The site on this Rv3235 family protein from Sinomonas posed a problem of mixed chemistry. Its tryptophan and tyrosine rings offered nonpolar surface, but they lay among charged side chains and backbone groups that are costly to bury without hydrogen-bonding partners. All structures and binding effects described here were predicted by computation, not measured.

Target sequence: MPIASPTPRRLHAVGSDNERKWIAQLAGRITGAALEVLGGHRPVQQLAAWMPRDLLAALQLRASLSRKDTPGAAPELALIHRATTVLSSRATMIRPGIYEACAVASDQLRSRAVAMRLEYSRDSGWRVTALEIG

Starting 64-residue minibinder: MVFEYFKENGEELAERFEKQFKSLSAIFDLDDAADIVRGMMDSAGVDDDELFNEIVEKFKKEQN

Predicted structure:
């Protein structure tokens, strides 16, 4: 029986495997951008569409403290190492419209694990509501 | 386009996808951002190639 099985439109079903996959992709890229903010290579405002004010402020504070706590690294050297590569990401639906995701990214000095919660709202679309950087 | 059975009309939904695409393009390459928006549209039950292309083309013009 060839074909007659077009890609089904189960994509409008909440929790589809396709939804999980693009959520994981989104989480990976947000992770990379957040680590670039920590490294001083990306302005935190580029994440304003994705994070509430308190998460942005916490990320900015950590970025400031990280630069003070990086022994022997000049700010220019930190900029040289700011390119990040997402090594992996995954996402798990907690309930409709809520995912928990994690990603691992590397800045060539170390690999860091980042966990986040992504939630859908009708007013804003998908946003990060919790973020933990390891 | 989105059927009227959703609480949002098609124009409001299209504007949301456009906003989300712009937000994505701040942190993704264009191709990756387009893939994600397609996924968001699919998740919302919007299977509209013309709308998708319109969003991507509008962003390309705004970058120029």

Initially, the binder's first helix reached target Tyr120 and Arg122 through Arg16, and target Trp50 through Ser23, Leu24 and Ile27. Its second helix lay against target Trp22.

## Trial 1: four positions

Together, E8H, A26V, G39Q and S43D gave a poorer predicted binder. No reliable pose emerged. Binder Ser43 had hydrogen-bonded to target Glu19 and Trp22, so an aspartate there might have repelled the glutamate, although no substitution was isolated.

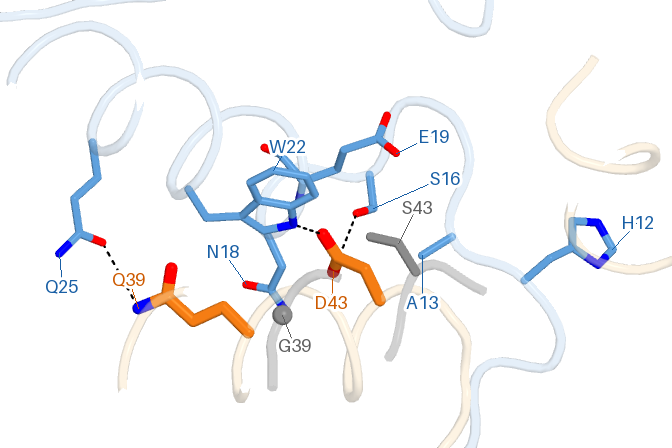
S43D and G39Q near target Glu19, Trp22 and Gln25, with old side chains gray, new ones orange and target residues blue. In every panel, a dashed line is a polar contact in that particular model; the text goes by what most predictions agree on, which may be fewer bonds.

## Trial 2: the N-terminal loop

With E4D and F6Y, predicted affinity rose, and both were kept. Neither binder position had made steady contact before. Asp4 now met target His12, while Tyr6 packed against target Val14 and hydrogen-bonded to Trp126. Binder Tyr5 also reached target Pro96 and Gly97. The added hydroxyl may have helped anchor the loop, but the pair shared the credit.

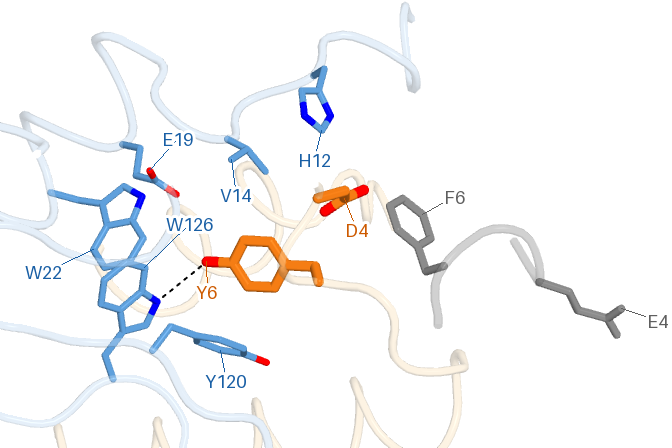
F6Y and E4D near target His12, Val14 and Trp126, with the old binder superposed on the new pose.

## Trial 3: position 42

D42A was predicted to be harmful. Binder Asp42 had only grazed target Ala13, and alanine made no lasting contact. So small a change in contacts left the result unexplained.

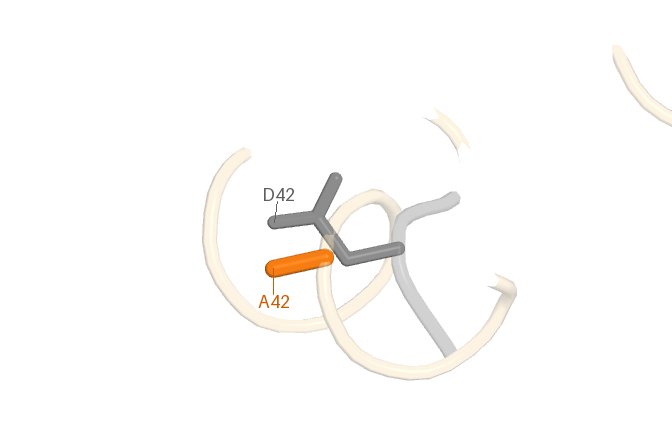
D42A, with no target residue near enough to draw.

## Trial 4: positions 6 and 23

The variant carrying Y6L and S23P was inferior by the score. Binder Leu6 lost the tyrosine's contacts with target Val14 and Trp126. Binder Pro23 touched target Ala49, whereas serine had packed on Trp50 and bonded to it through the backbone. The missing phenol or proline's strain on the helix could have been responsible.

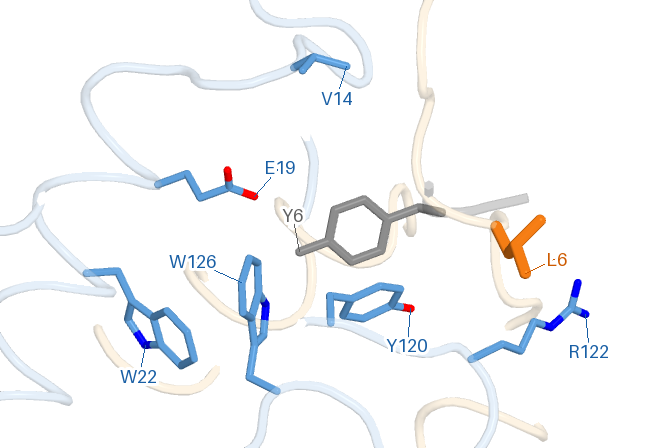
Y6L near target Val14, Tyr120 and Trp126.

## Trial 5: position 39

G39K alone made a better predicted binder and was carried forward. Binder Gly39 had offered target Trp22 a backbone hydrogen bond; lysine instead packed against it, and binder Gln20 gained packing on target Trp126. Lysine plausibly covered the ring with its methylenes while keeping its charge solvated.

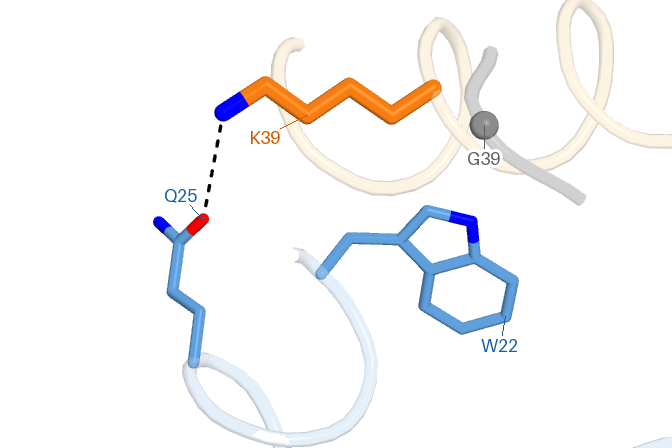
G39K beside target Trp22 and Gln25.

## Trial 6: position 20

Predicted affinity fell sharply with Q20R. Binder Gln20 had packed on target Gly125 and Trp126 and hydrogen-bonded to the Trp126 backbone. Arginine bonded to the target's Ser124 backbone instead, in a different pose, suggesting that this niche suited a compact, neutral amide.

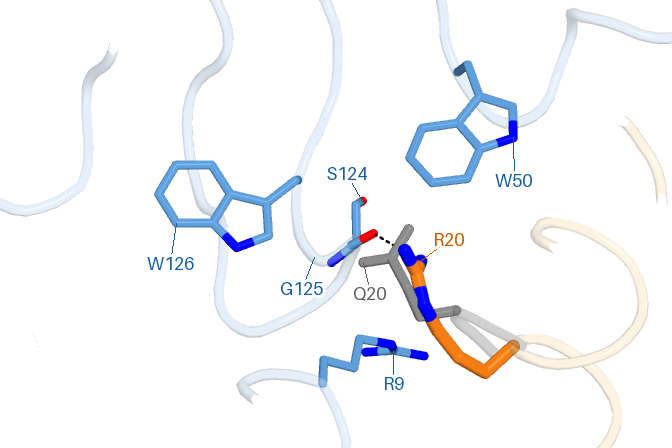
Q20R near target Ser124, Gly125 and Trp126.

## Trial 7: positions 23 and 51

The modelled interface deteriorated greatly with S23L and L51M. Binder Leu23 retained serine's contacts with target Trp50 and added Ala49 and Arg127, while position 51 stayed out of contact. However, binder Tyr6 lost its hold on target Tyr120 and Trp126, and binder Arg16 approached the like-charged target Arg122. Local gains may have come at a cost elsewhere.

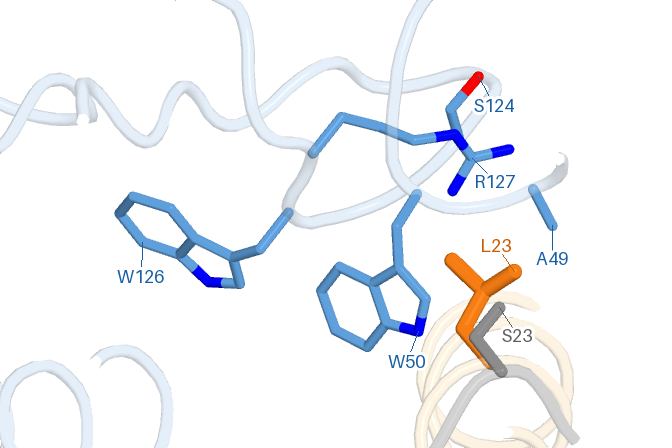
S23L near target Ala49, Trp50 and Arg127.

## Trial 8: positions 20 and 23

Combining Q20Y and S23Y produced a far poorer predicted binder. Binder Tyr20 reproduced glutamine's contacts, but Tyr23, packed on target Ala49 and Trp50, lacked serine's backbone hydrogen bond. The pose shifted, and binder Tyr5, Arg16 and Ile27 lost packing, perhaps because the new rings displaced the helix.

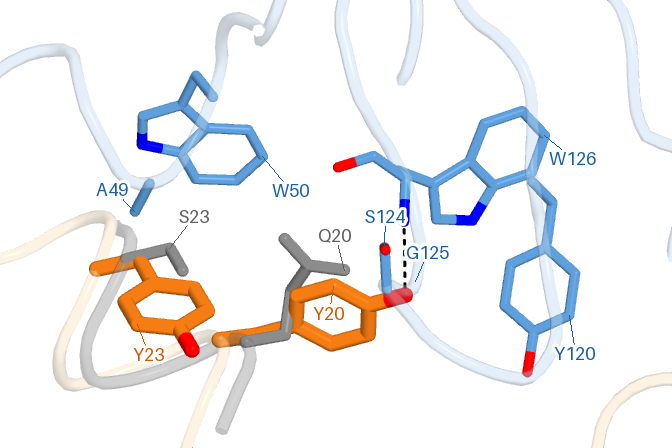
Q20Y and S23Y near target Ala49, Trp50 and Trp126.

## Trial 9: positions 19 and 20

K19R with Q20I was far inferior by the score, and no dependable pose was found. Binder Lys19 and Gln20 had hydrogen-bonded to the backbones of target Asp123 and Trp126, respectively. An isoleucine side chain cannot form such a bond, though its effect was not separated from arginine's.

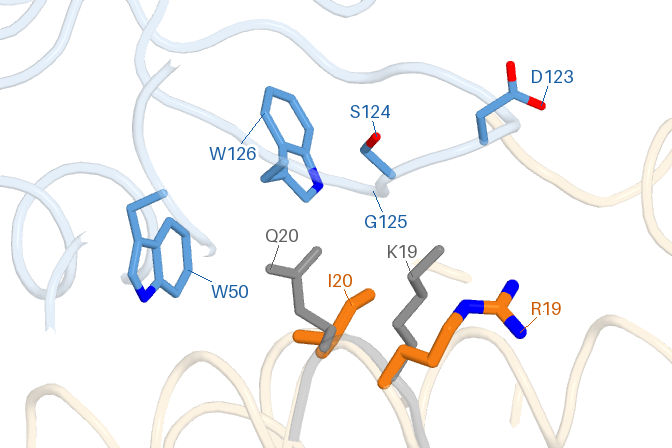
Q20I and K19R near target Asp123 and Trp126, with the variant overlaid on the earlier pose.

## Trial 10: position 50

Predicted affinity fell with E50P. Neither residue at this position in the binder's third helix steadily touched the target, but binder Arg16 moved near target Arg122. That repulsion, or proline's disturbance of the helix, might have contributed.

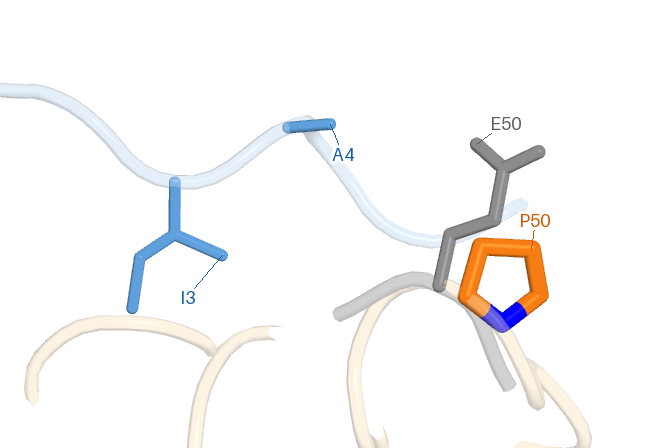
E50P with target Ile3 and Ala4.

## Trial 11: position 39

K39L was predicted to be harmful. Leucine packed on target Trp22 as lysine had, yet the pose shifted, parting binder Phe3 from target Val14 and removing binder Gln20's packing on target Trp126. Covering Trp22 was apparently insufficient; lysine's flexibility or charged tip may also have mattered.

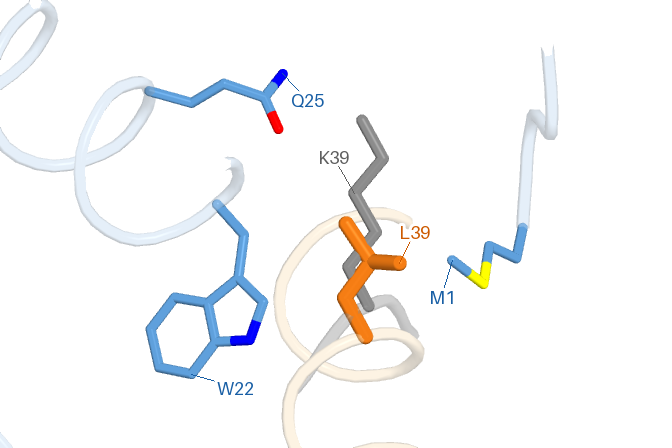
K39L beside target Trp22 and Gln25.

## Trial 12: position 44

A44Y yielded a much poorer predicted binder. Binder Ala44 had just brushed target His12, and the tyrosine variant had no trustworthy pose. There may have been too little room for a ring.

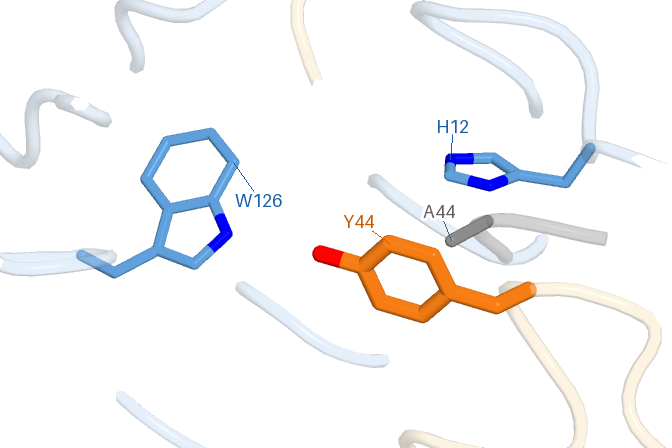
A44Y with target His12 and Trp126.

## Trial 13: positions 16 and 36

With R16M and I36M the modelled interface improved greatly, and this became the best design so far. Binder Met16 gave up arginine's hydrogen bonds to target Tyr120 and Arg122, but packed on both and on Gly125. Binder Met36 kept isoleucine's packing on target Trp22 and Gln25, adding Leu26 and a backbone hydrogen bond to Trp22.

Removing a positive charge beside Arg122 and fitting a flexible side chain against Trp22 could each have helped. The gain came despite lost contacts at binder Phe3, Tyr6 and Lys39.

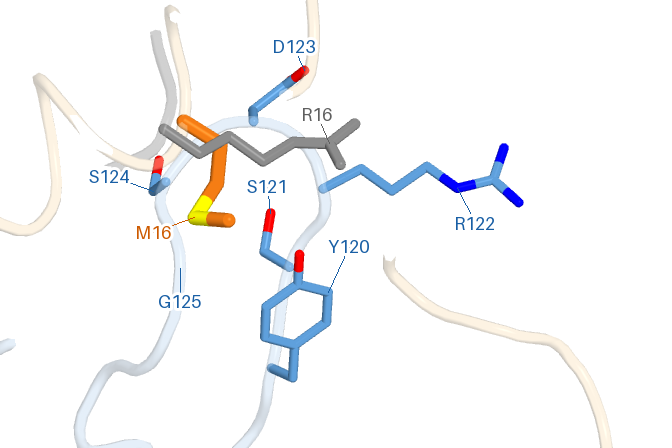
R16M near target Tyr120, Arg122 and Gly125.

## Trial 14: positions 5, 6, 16 and 44

Predicted affinity fell when Y5H, Y6S, M16F and A44V were combined. Binder Tyr5 had bonded to target Glu19 and packed on Gly97, Tyr120 and Trp126; histidine made only a hydrogen bond to Tyr120. Binder Ser6 lost target Tyr120, Phe16 lost target Arg122, and Val44 scarcely reached the target. In the shifted pose binder Gln20 also left target Trp126, losses that new packing by binder Val2 apparently did not offset.

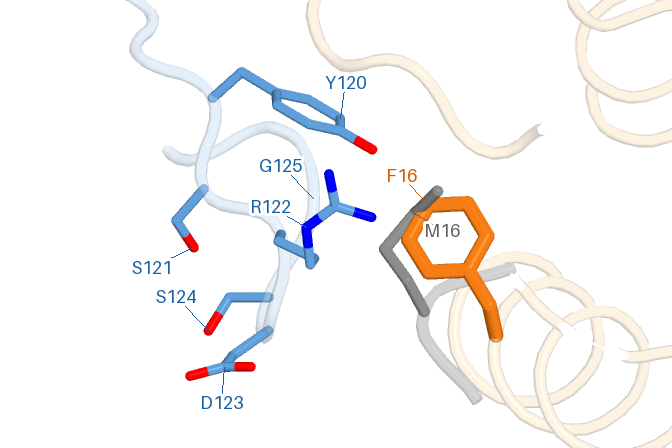
M16F near target Tyr120, Arg122 and Gly125.

## Trial 15: positions 5, 20, 39 and 45

The set Y5N, Q20N, K39I and G45F was predicted to be very harmful, leaving no credible pose. Binder Lys39 and Gly45 had been marginal contacts, whereas Tyr5 and Gln20 both engaged target Trp126. Shortening those two was a plausible but unproven cause.

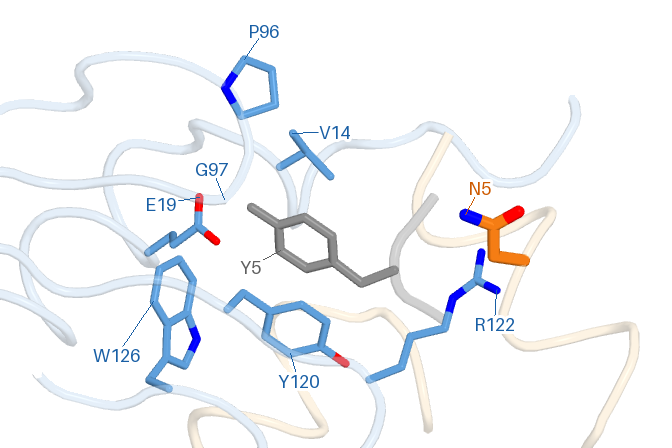
Y5N near target Glu19, Tyr120 and Trp126, with the variant overlaid on the earlier pose.

## Trial 16: positions 1 and 16

The modelled interface deteriorated with M1S and M16A. Binder position 1 remained peripheral, while Ala16 only skimmed target Tyr120, probably being too short to replace methionine's packing. The pose shifted, and binder Val2 took up Tyr120 as binder Tyr5 lost it.

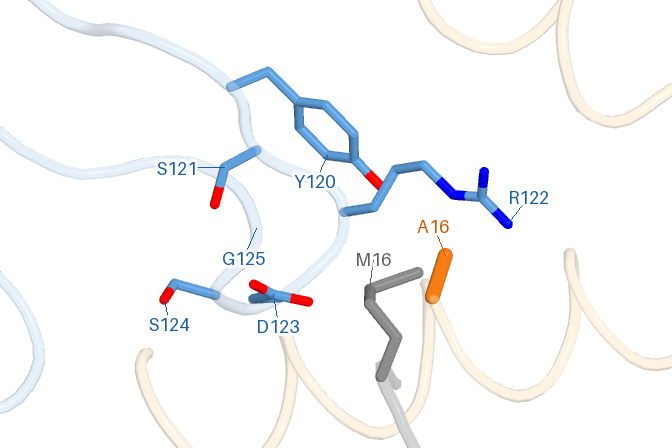
M16A near target Tyr120, Arg122 and Gly125.

## Trial 17: positions 1, 7, 8 and 26

The variant with M1S, K7G, E8M and A26Y was superior by the score and was retained. Binder Lys7 and Glu8 had made no steady contact; Gly7 now hydrogen-bonded through its backbone to target Arg122, and Met8 packed on Tyr120 and Arg122. Binder Tyr26, replacing a marginal alanine, packed on target Ala49 and made a backbone bond to Arg42, while Ser1 stayed free.

Binder Tyr6 gained target Val14 and Glu19, although Tyr5, Ile27 and Phe28 lost some packing. The loop may have seated more closely, but no substitution was tested alone.

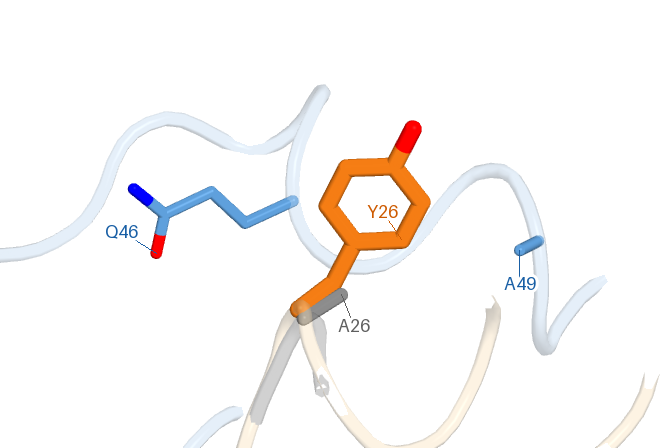
A26Y beside target Gln46 and Ala49.

## Trial 18: positions 7 and 13

G7D and L13I lowered predicted affinity steeply. Binder Asp7 lost glycine's backbone bond to target Arg122, despite its complementary charge, and position 13 remained marginal. The pose shifted, pulling binder Tyr6 from target Glu19, Pro96 and Gly97. The loop may have needed glycine's conformational freedom, though Ile13 could also have contributed.

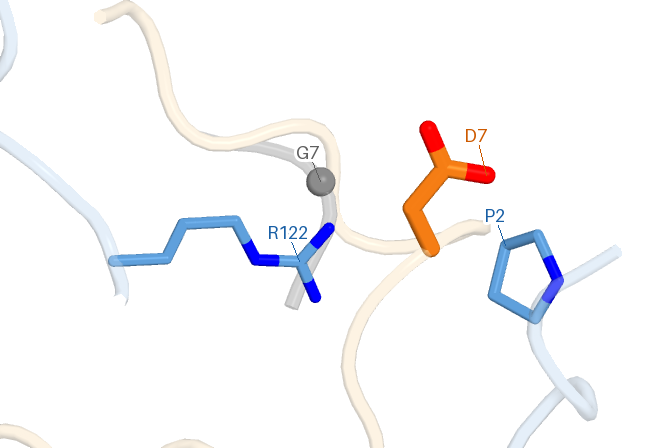
G7D near target Pro2 and Arg122, with the old binder superposed on the new pose.

## What the predictions favored

The best design overall came from trial 17. It was a far better predicted binder than the start, with a confidently modelled interface.

Final sequence: SVFDYYGMNGEELAEMFEKQFKSLSYIFDLDDAADMVRKMMDSAGVDDDELFNEIVEKFKKEQN

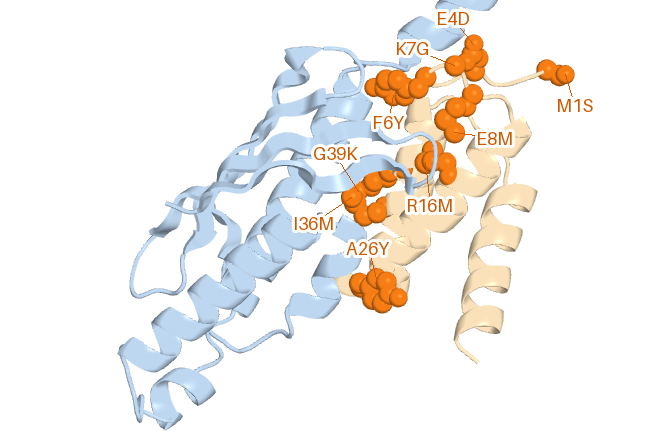
The final complex, with the target pale blue, the binder pale orange and side chains changed from the start as orange spheres.

The predictions favored tyrosines at binder positions 5 and 6, combining packing on target Val14 and Tyr120 with hydrogen bonds to Glu19. Around target Tyr120 and Arg122, they favored binder Gly7 and the flexible, uncharged Met8 and Met16, with Glu12 supplying a salt bridge. Binder Gln20 provided an amide for the target's Trp126 backbone. Small Ser23 and nonpolar Leu24 and Ile27 covered target Trp50, with binder Tyr26 alongside on target Ala49. Binder Met36 and Met40 covered target Trp22, and Lys39 hydrogen-bonded to target Gln25.

Single substitutions argued against binder Arg20, Leu39, Ala42, Tyr44 and Pro50. Combined substitutions suggested, less firmly, avoiding bulk or proline at position 23, aspartate at 7, alanine at 16 and removal of the loop tyrosines.